User: The target is a PIN domain nuclease from Streptomyces, and the binder is a nanobody. Residues are numbered sequentially along each chain.
Target sequence: MAGQFVVYDAGALVAAQRKQGRFCLLHQTLVAARRTLLVPVPVYVQVYRADPRQHGLHVVLKAAELHRADRNIADLAARALRETGTDDAVDAIVAATAVAHRAPVVTGDEGDIRSLLEALDAFKHPVLAV
Starting nanobody sequence: QVQLQESGGGLVQAGGSLRLSCAASGSHFSMSVTGWYRQAPGKEREFVATIISSEFTIYADSVKGRFTISRDNAKNTVYLQMNSLKPEDTAVYYCAVLTVHPGGDTKIRRYWGQGTQVTVSS

This is the structural model for those sequences.
């Protein structure tokens, strides 16, 4: 159960919108592997504009599950921000969601996500760069 | 065009090991993802394992810890090391390659091998 989730951040969804080849291969692979694709609600808010030109994004979002952070995830995100001295709440929620579900993160910015994961003691947590 | 040749299947006793190979020709694997699938009689084809061109691998829960996927880019070959085999692993194993051409073509193309039989006896 816990190994069935993958978390997409905003950069992953931007890559989806652009139909980037590496993202497309990874996404198809994860779907074929029957992984549940989690998009945290704040990530959705960052990328979605109800724009017909976002067709690549719409296809991916239709296959994904919108994920609401609970109190435990919110507390982890706040801790990650405090420990890194940073203020990107959405990235922190991505990292916290990934830790809570033991889920790999697909991201356009591996460095920032890895820093937040390490602040949550998730060393060697899988990160899939796109 | 990609041509895939699976090998390494056979009959093995439960608890034994086999190593499957998938040799590819006619493509450049820098923009591809290779995986293994299997199909038991009367069942749908199911995902087994995949290797992304980086060091990341993904396994079906049923094989995690027993199977290892690896890749030799110089030989254009992907391997599936299958340990601790169980009768439930009996199936035809298929190699599949998903590709995107360099230069912006976003259409994903999927190529399948012909399959190799793995039979695990109790």
């Amino acid at each position: 159960m816990a190994g069935q989730f993958v978390v997409y951040d905003a950069g992953a969804l931007v890559a989806a919108q652009r139909k980037q080849g590496r993202f497309c291969l990874l996404h198809q692979t994860l779907v074929a592997a029957r992984r549940t694709l989690l998009v945290p609600v704040p990530v959705y808010v960052q990328v979605y504009r109800a724009d017909p030109r976002q067709h690549g994004l719409h296809v991916v979002l239709k296959a994904a599950e919108l994920h609401r952070a609970d109190r435990n995830i919110a507390d982890l995100a706040a801790r990650a921000l405090r420990e890194t001295g940073t203020d990107d709440a959405v990235d922190a929620i991505v990292a916290a969601t990934a830790v809570a579900h033991r889920a790999p993160v697909v991201t356009g910015d591996e460095g920032d996500i890895r820093s937040l994961l390490e602040a949550l003691d998730a060393f060697k947590h899988p990160v899939l760069a796109v | 065009q990609v041509q895939l040749q699976e090998s390494g299947g056979g009959l093995v006793q439960a608890g034994g090991s086999l190593r499957l190979s998938c040799a590819a020709s006619g493509s450049h694997f820098s923009m591809s993802v290779t995986g293994w699938y299997r199909q038991a009689p009367g069942k749908e084809r199911e995902f087994v394992a995949t290797i992304i061109s980086s060091e990341f691998t993904i396994y079906a829960d049923s094989v995690k810890g027993r199977f290892t996927i690896s890749r030799d880019n110089a030989k254009n070959t992907v391997y599936l090391q299958m340990n601790s085999l169980k009768p439930e692993d009996t199936a035809v194993y298929y190699c599949a390659v998903l590709t995107v051409h360099p230069g912006g073509d976003t259409k994903i193309r999927r190529y399948w091998g012909q399959g190799t039989q793995v039979t695990v006896s109790s």
Nobody has measured binding here; the structures and the effects of mutations are all a prediction model's output. The first variant combines F to W at position 56, I to R at position 58 and T to I at position 106. What do those residues do in the starting design, and how does the variant fare?

Expert: F56 and I58 are in CDR2, where F56 lies against the target's L128 and I58 against its A33. T106, in CDR3, only grazes the target's K19. The variant is less likely to bind, by the model, so the starting design remains the reference. No reliable pose comes with it, so its new contacts are unknown. One plausible problem is I58R, which puts a charge where an apolar side chain met A33, but the three mutations can't be separated.

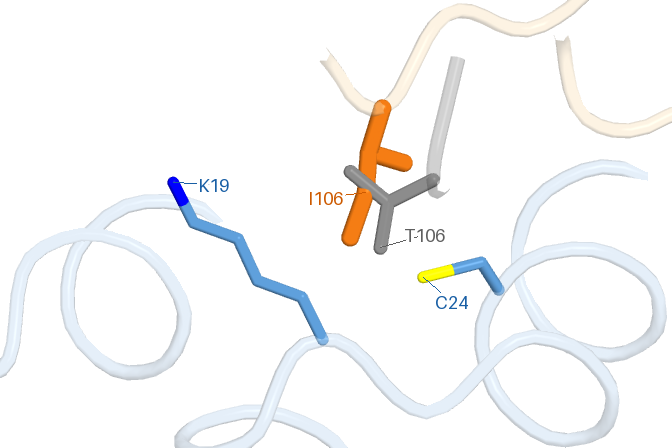
T106I in CDR3, with the old side chain gray, the new one orange and the target's K19 and C24 blue; the variant is laid onto the earlier design's pose. In every panel, a dashed line is a polar contact in that particular model; the description keeps to bonds found in a majority of the models.

User: Next is a single mutation in CDR3, I to F at position 108. What does I108 touch?

Expert: I108 sits against C24, L25 and Q28 of the target, a largely apolar patch. Alone, I108F is expected to hurt binding, and the reference stands. The model doesn't settle on a dependable placement, so there are no new contacts to compare. Phenylalanine is as apolar as isoleucine, so polarity isn't the issue; perhaps the larger ring lacks room in this particular design.

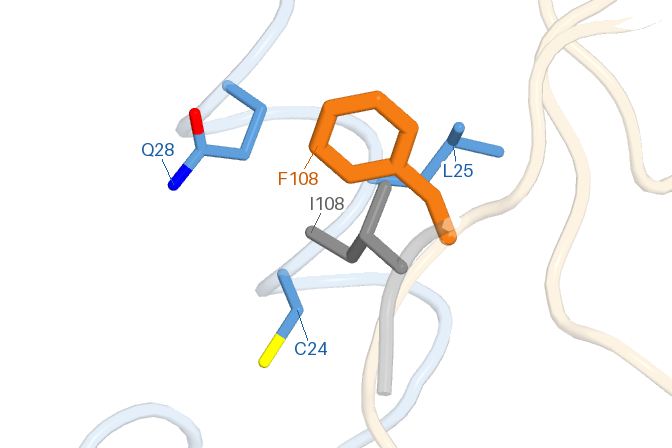
I108F beside the target's C24, L25 and Q28.

User: And I to Y at the same position, 108?

Expert: The starting point is the same: I108 against C24, L25 and Q28. This mutation is computed to be unfavorable too, and the reference is kept. Again the predicted pose is too uncertain to read contacts from. Tyrosine has the bulk of phenylalanine plus a polar hydroxyl, and either could be unwelcome beside C24 and L25.

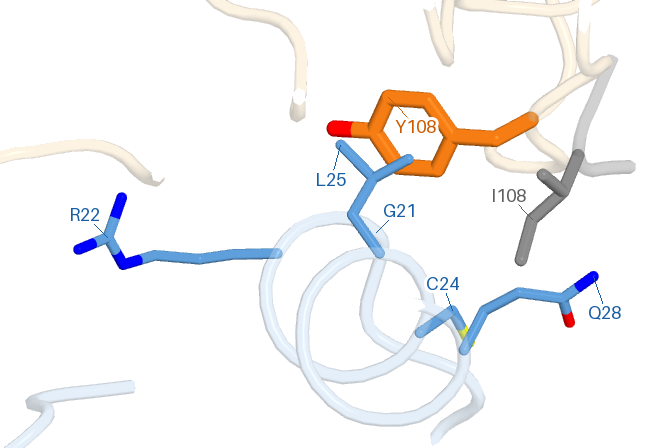
I108Y near the target's G21, R22, C24, L25 and Q28, with the variant laid onto the earlier design's pose.

User: The next variant changes F to Y at position 56, G to D at position 104 and T to Y at position 106. What is there before?

Expert: F56 rests on the target's L128, G104 in CDR3 has no lasting contact with the target, and T106 just brushes K19. Together, the three mutations improve predicted binding, so this variant becomes the reference.

Y56 now reaches L30 and P104 as well as L128, and Y106 lies against K19. D104 still makes no steady contact. Elsewhere, the backbone of D105 gains a hydrogen bond with the backbone of the target's G21, while I52 trades L26 for T29. The broader contact of the two tyrosines probably helps, though no single mutation can claim the gain.

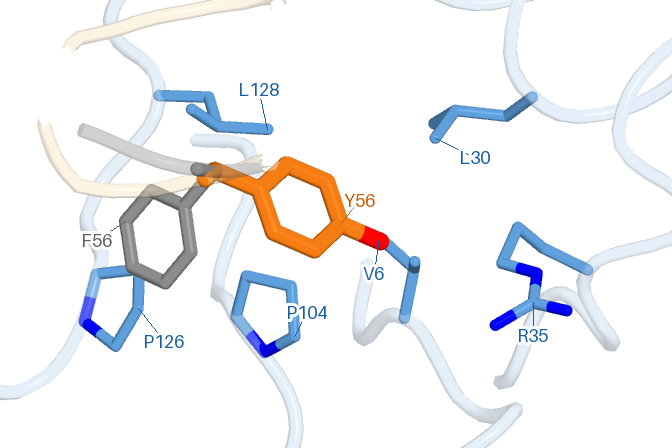
F56Y among the target's V6, L30, R35, P104, P126 and L128, with the old binder laid onto the new pose.

User: From that reference, consider T to Q at position 50 together with I to T at position 108.

Expert: T50, in CDR2, has slight contact with the target's T29, and I108 now touches C24 and L25. The pair is predicted to destabilize the complex strongly, so neither mutation is carried forward. The model offers no trustworthy pose. Threonine at 108 is smaller and more polar than isoleucine, which likely weakens the apolar contact with C24 and L25, but T50Q may contribute as well.

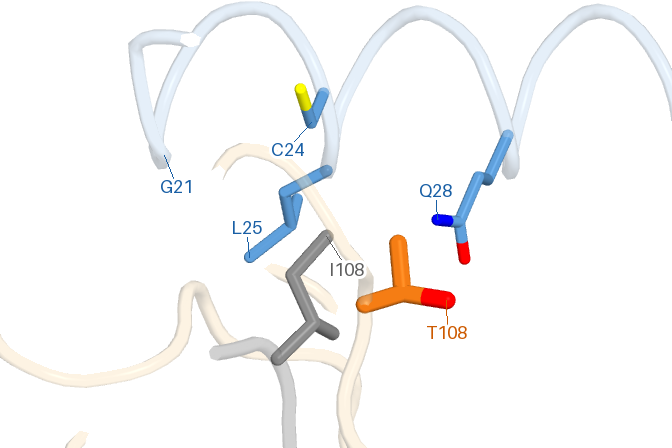
I108T near the target's G21, C24, L25 and Q28, with the variant laid onto the earlier design's pose.

User: What about I to S at position 58 with Y to R at position 106?

Expert: In the reference, I58 contacts A33 and R35 of the target, and Y106 lies against K19. By the model, this variant is much less likely to bind, and the reference doesn't change. Its contacts can't be read with confidence. Both mutations look costly on simple grounds: serine gives up apolar surface at 58, and R106 would bring a positive charge towards the positively charged K19. Their shares of the loss are unknown.

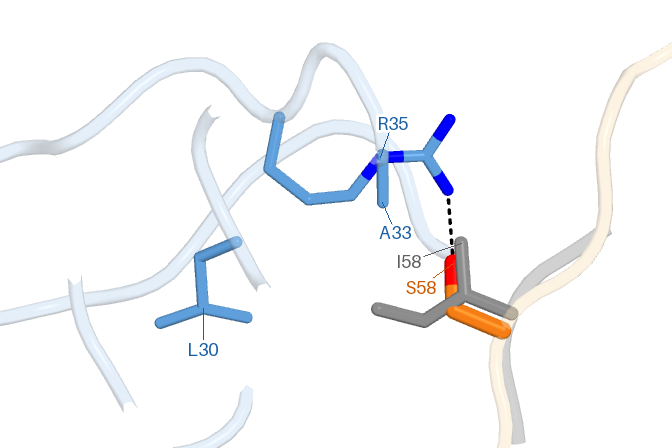
I58S near the target's L30, A33 and R35.

User: Now M to Q at position 31, in CDR1, and I to Y at position 52, in CDR2.

Expert: M31 makes light contact with the target's R22 and L25, while I52 sits against T29 and L128. A large drop in predicted binding follows, so both original residues stay. No well-defined pose emerges. Each mutation brings in polarity, and tyrosine is also much bulkier than isoleucine; the space around I52 may not accommodate it.

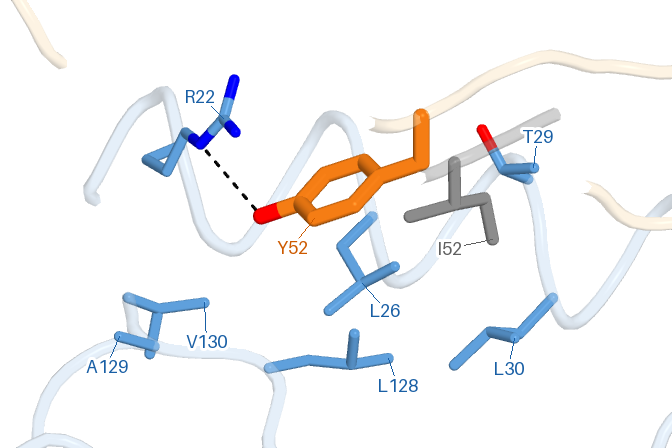
I52Y near the target's R22, L26, T29, L30, L128, A129 and V130.

User: The next variant has I to L at position 58, D to P at position 105 and Y to S at position 106.

Expert: I58 touches A33 and R35, the backbone of D105 hydrogen-bonds with that of G21, and Y106 lies against K19. The combination is expected to hurt, and the reference holds its place.

This time the pose is clear, and the old contacts survive: L58 still meets A33 and R35, P105 keeps the backbone bond to G21, and S106 stays on K19. I52 even adds L26, and Y56 adds P126. The contacts therefore don't explain the result.

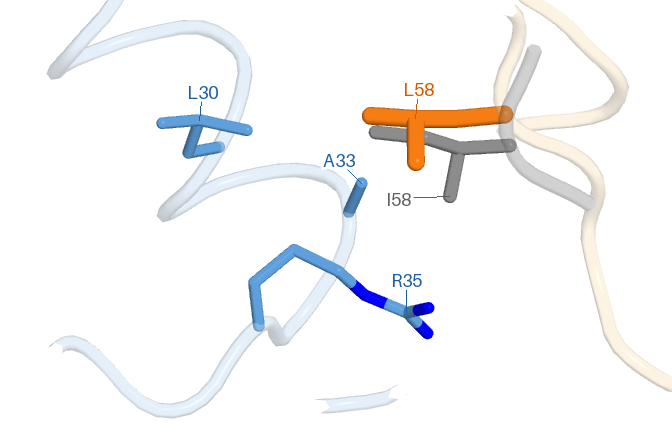
I58L near the target's L30, A33 and R35.

User: What happens with L to G at position 98, in CDR3?

Expert: L98 rests against the target's L25. Replacing it is predicted to stabilize the complex by a large margin, and the L98G variant becomes the new reference.

G98 merely skims L25, but other parts of the binder gain contacts. The backbone of S30 hydrogen-bonds to R22, I52 adds L26 and Y106 adds Q20. Removing a bulky side chain probably lets the surrounding loops settle better, which would outweigh the one contact lost.

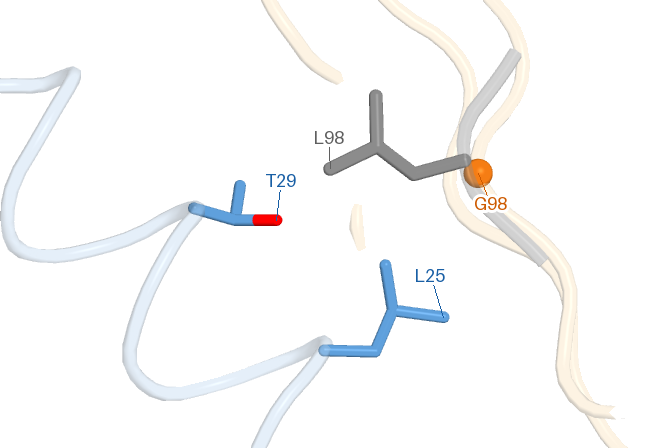
L98G near the target's L25 and T29.

User: Position 56 comes up again, now Y to R.

Expert: Y56 lies across L30, P104 and L128 of the target. This single mutation is computed to be highly unfavorable, so Y56 stays in the reference. The model can't place the variant reliably. A flexible, charged side chain is a likely poor substitute for an aromatic ring against leucine and proline.

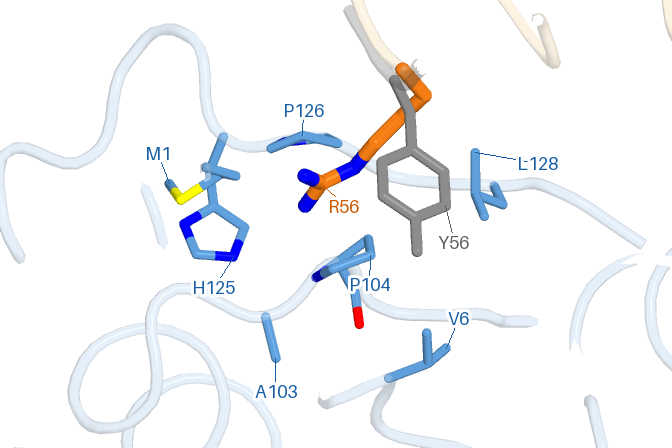
Y56R near the target's M1, V6, A103, P104, H125, P126 and L128, with the variant laid onto the earlier design's pose.

User: Then three CDR3 mutations at once: G to A at position 98, V to Y at position 100 and I to R at position 108.

Expert: G98 scarcely meets L25, V100 sits against G21, R22 and L25, and I108 against C24 and L25. Predicted binding is sharply reduced, and none of the three is kept. There is no dependable pose to inspect. I108R is an obvious suspect, since it sets a charge against an apolar patch with the target's positive R22 nearby, but the larger residues at 98 and 100 could also do harm.

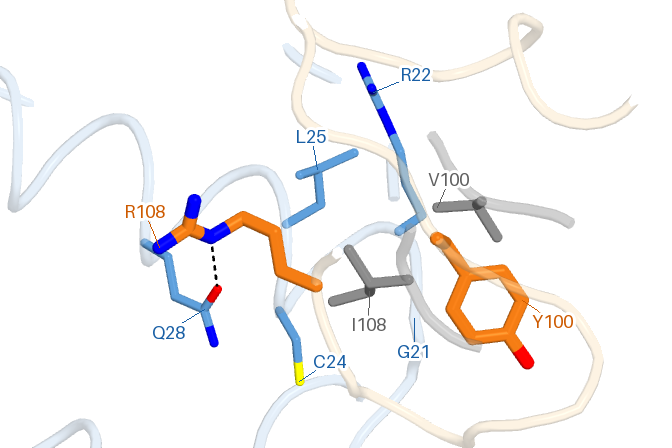
I108R and V100Y near the target's G21, R22, C24, L25 and Q28.

User: What about G to Y at position 103?

Expert: G103 is in CDR3 but has no stable contact with the target. Predicted binding is essentially unchanged, so the reference stays as it is. Y103 finds no steady contact either, which fits a position lying away from the interface.

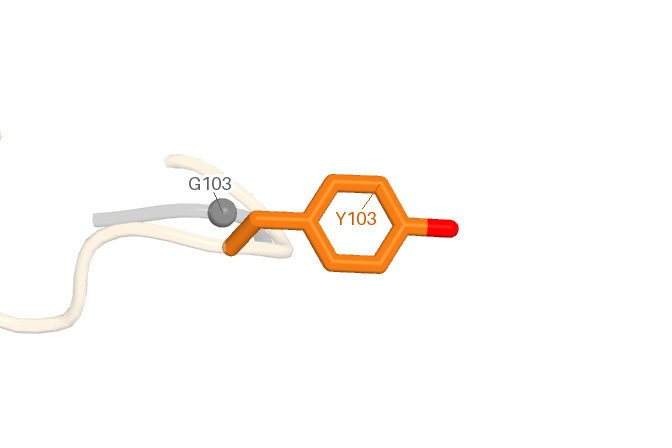
G103Y in CDR3, with no target residue close enough to be drawn.

User: The next variant pairs V to I at position 33, in CDR1, with I to F at position 108.

Expert: V33 touches L25 and T29, and I108 touches C24 and L25. The pair is more likely to bind, by the model, and becomes the reference.

I33 now meets L25 and L26, F108 covers C24, L25 and Q28, and T50 rests on T29. Y106 loses K19 and Q20, so those contacts seem dispensable here. Larger apolar side chains probably cover this patch better. I108F alone was unfavorable in the starting design, so its effect appears to depend on its surroundings; whether V33I, the earlier L98G or something else makes the difference isn't resolved.

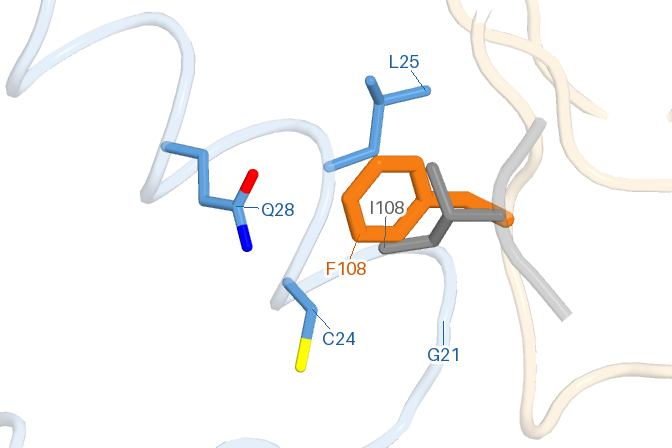
I108F near the target's G21, C24, L25 and Q28.

User: Next, three CDR2 mutations: T to N at position 50, E to L at position 55 and Y to H at position 56.

Expert: T50 sits on T29, E55 forms a salt bridge with the target's R114, and Y56 lies against P104 and L128. The variant is predicted to destabilize the complex severely, and the reference is retained. Its pose is too uncertain to interpret. E55L removes the negative charge facing R114, and histidine is a smaller, more polar ring than tyrosine, so several losses may add up.

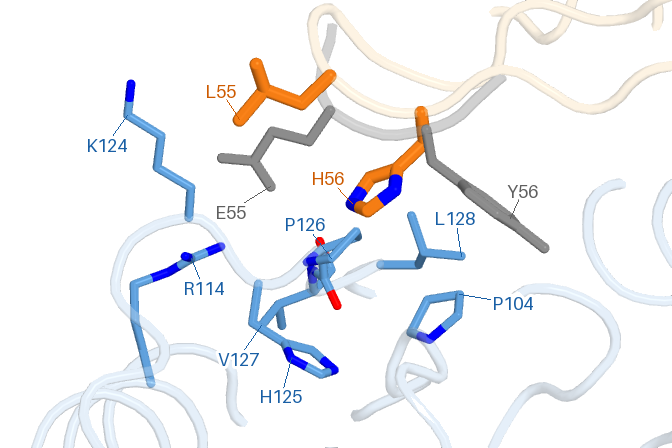
Y56H and E55L near the target's P104, R114, K124, H125, P126, V127 and L128, with the variant laid onto the earlier design's pose.

User: And R to V at position 110, in CDR3?

Expert: R110 has only fleeting contact with L25, Q28 and T29. Even so, the mutation is expected to hurt badly, and R110 remains.

V110 keeps just a trace of contact with L25, and the whole pose shifts. I52 loses T29, E55 loses its salt bridge with R114, and I58 loses A33. New contacts, F47 with T29, Y56 with P126 and F108 with R22, don't appear to compensate. Why so peripheral a residue matters isn't clear from the contacts.

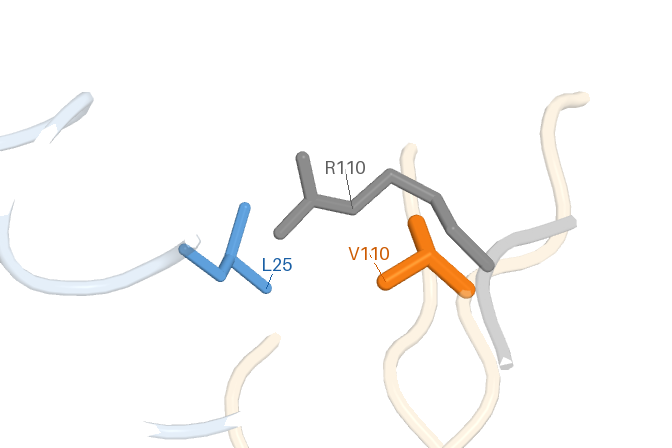
R110V near the target's L25, with the old binder laid onto the new pose.

User: What does S to T at position 53, in CDR2, do?

Expert: S53 lightly touches the target's L128. The mutation is computed to be neutral, so the reference is kept. T53 has the same light contact, as expected for such a small change. The E55 salt bridge with R114 disappears from this pose without a predicted penalty, which suggests that it isn't decisive by itself.

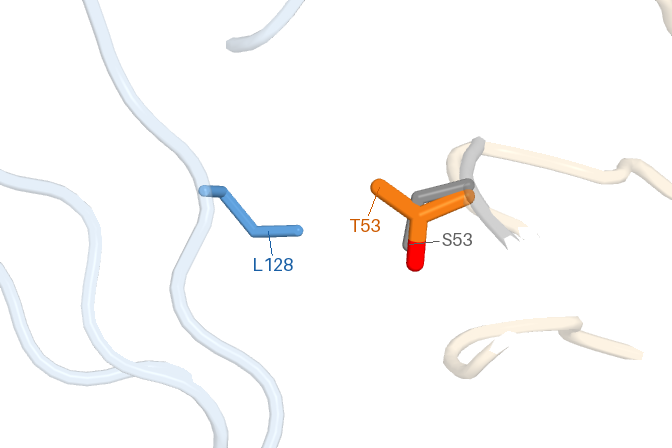
S53T near the target's L128.

User: Which design is best overall, and what does this target want from a binder?

Expert: The best is the reference from the V33I and I108F pair, which also carries F56Y, G104D, T106Y and L98G. It is predicted to bind far better than the starting design.
Final nanobody sequence: QVQLQESGGGLVQAGGSLRLSCAASGSHFSMSITGWYRQAPGKEREFVATIISSEYTIYADSVKGRFTISRDNAKNTVYLQMNSLKPEDTAVYYCAVGTVHPGDDYKFRRYWGQGTQVTVSS

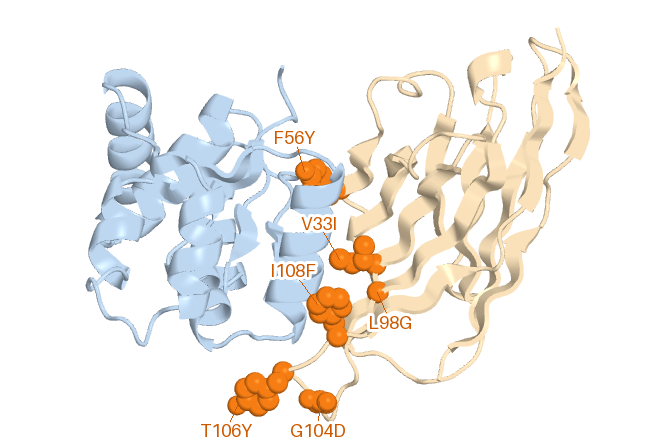
The whole final complex, with the target pale blue, the binder pale orange and the side chains that differ from the start shown as orange spheres.

The predictions favor an apolar core facing the target's C24, L25, L26 and T29. Positions 33 and 52 carry isoleucine there, and 108 carries phenylalanine. At 108, tyrosine alone was unfavorable, and threonine and arginine appeared only in combinations that fared much worse. Phenylalanine is favored only in the later design, so a residue rejected once may merit another look after its neighbors change.

Position 98 favors glycine over leucine, a reminder that giving up a contact can improve the whole fit. Position 56 favors tyrosine against P104 and L128; arginine is clearly unfavorable, while tryptophan and histidine were tried only alongside other mutations. Isoleucine at 58, against A33 and R35, and threonine at 50, on T29, are the safer choices, though their replacements were never tested alone.

The target's surface here has several positive charges: K19, R22, R35 and R114. Added positive charge on the binder is therefore a doubtful choice, and K64, already close to R35, is an untested weak spot. E55 suits R114, but that salt bridge looks helpful at most. R110 is worth keeping despite its faint contact, whereas 53 and 103 tolerated the changes tried and offer little to gain.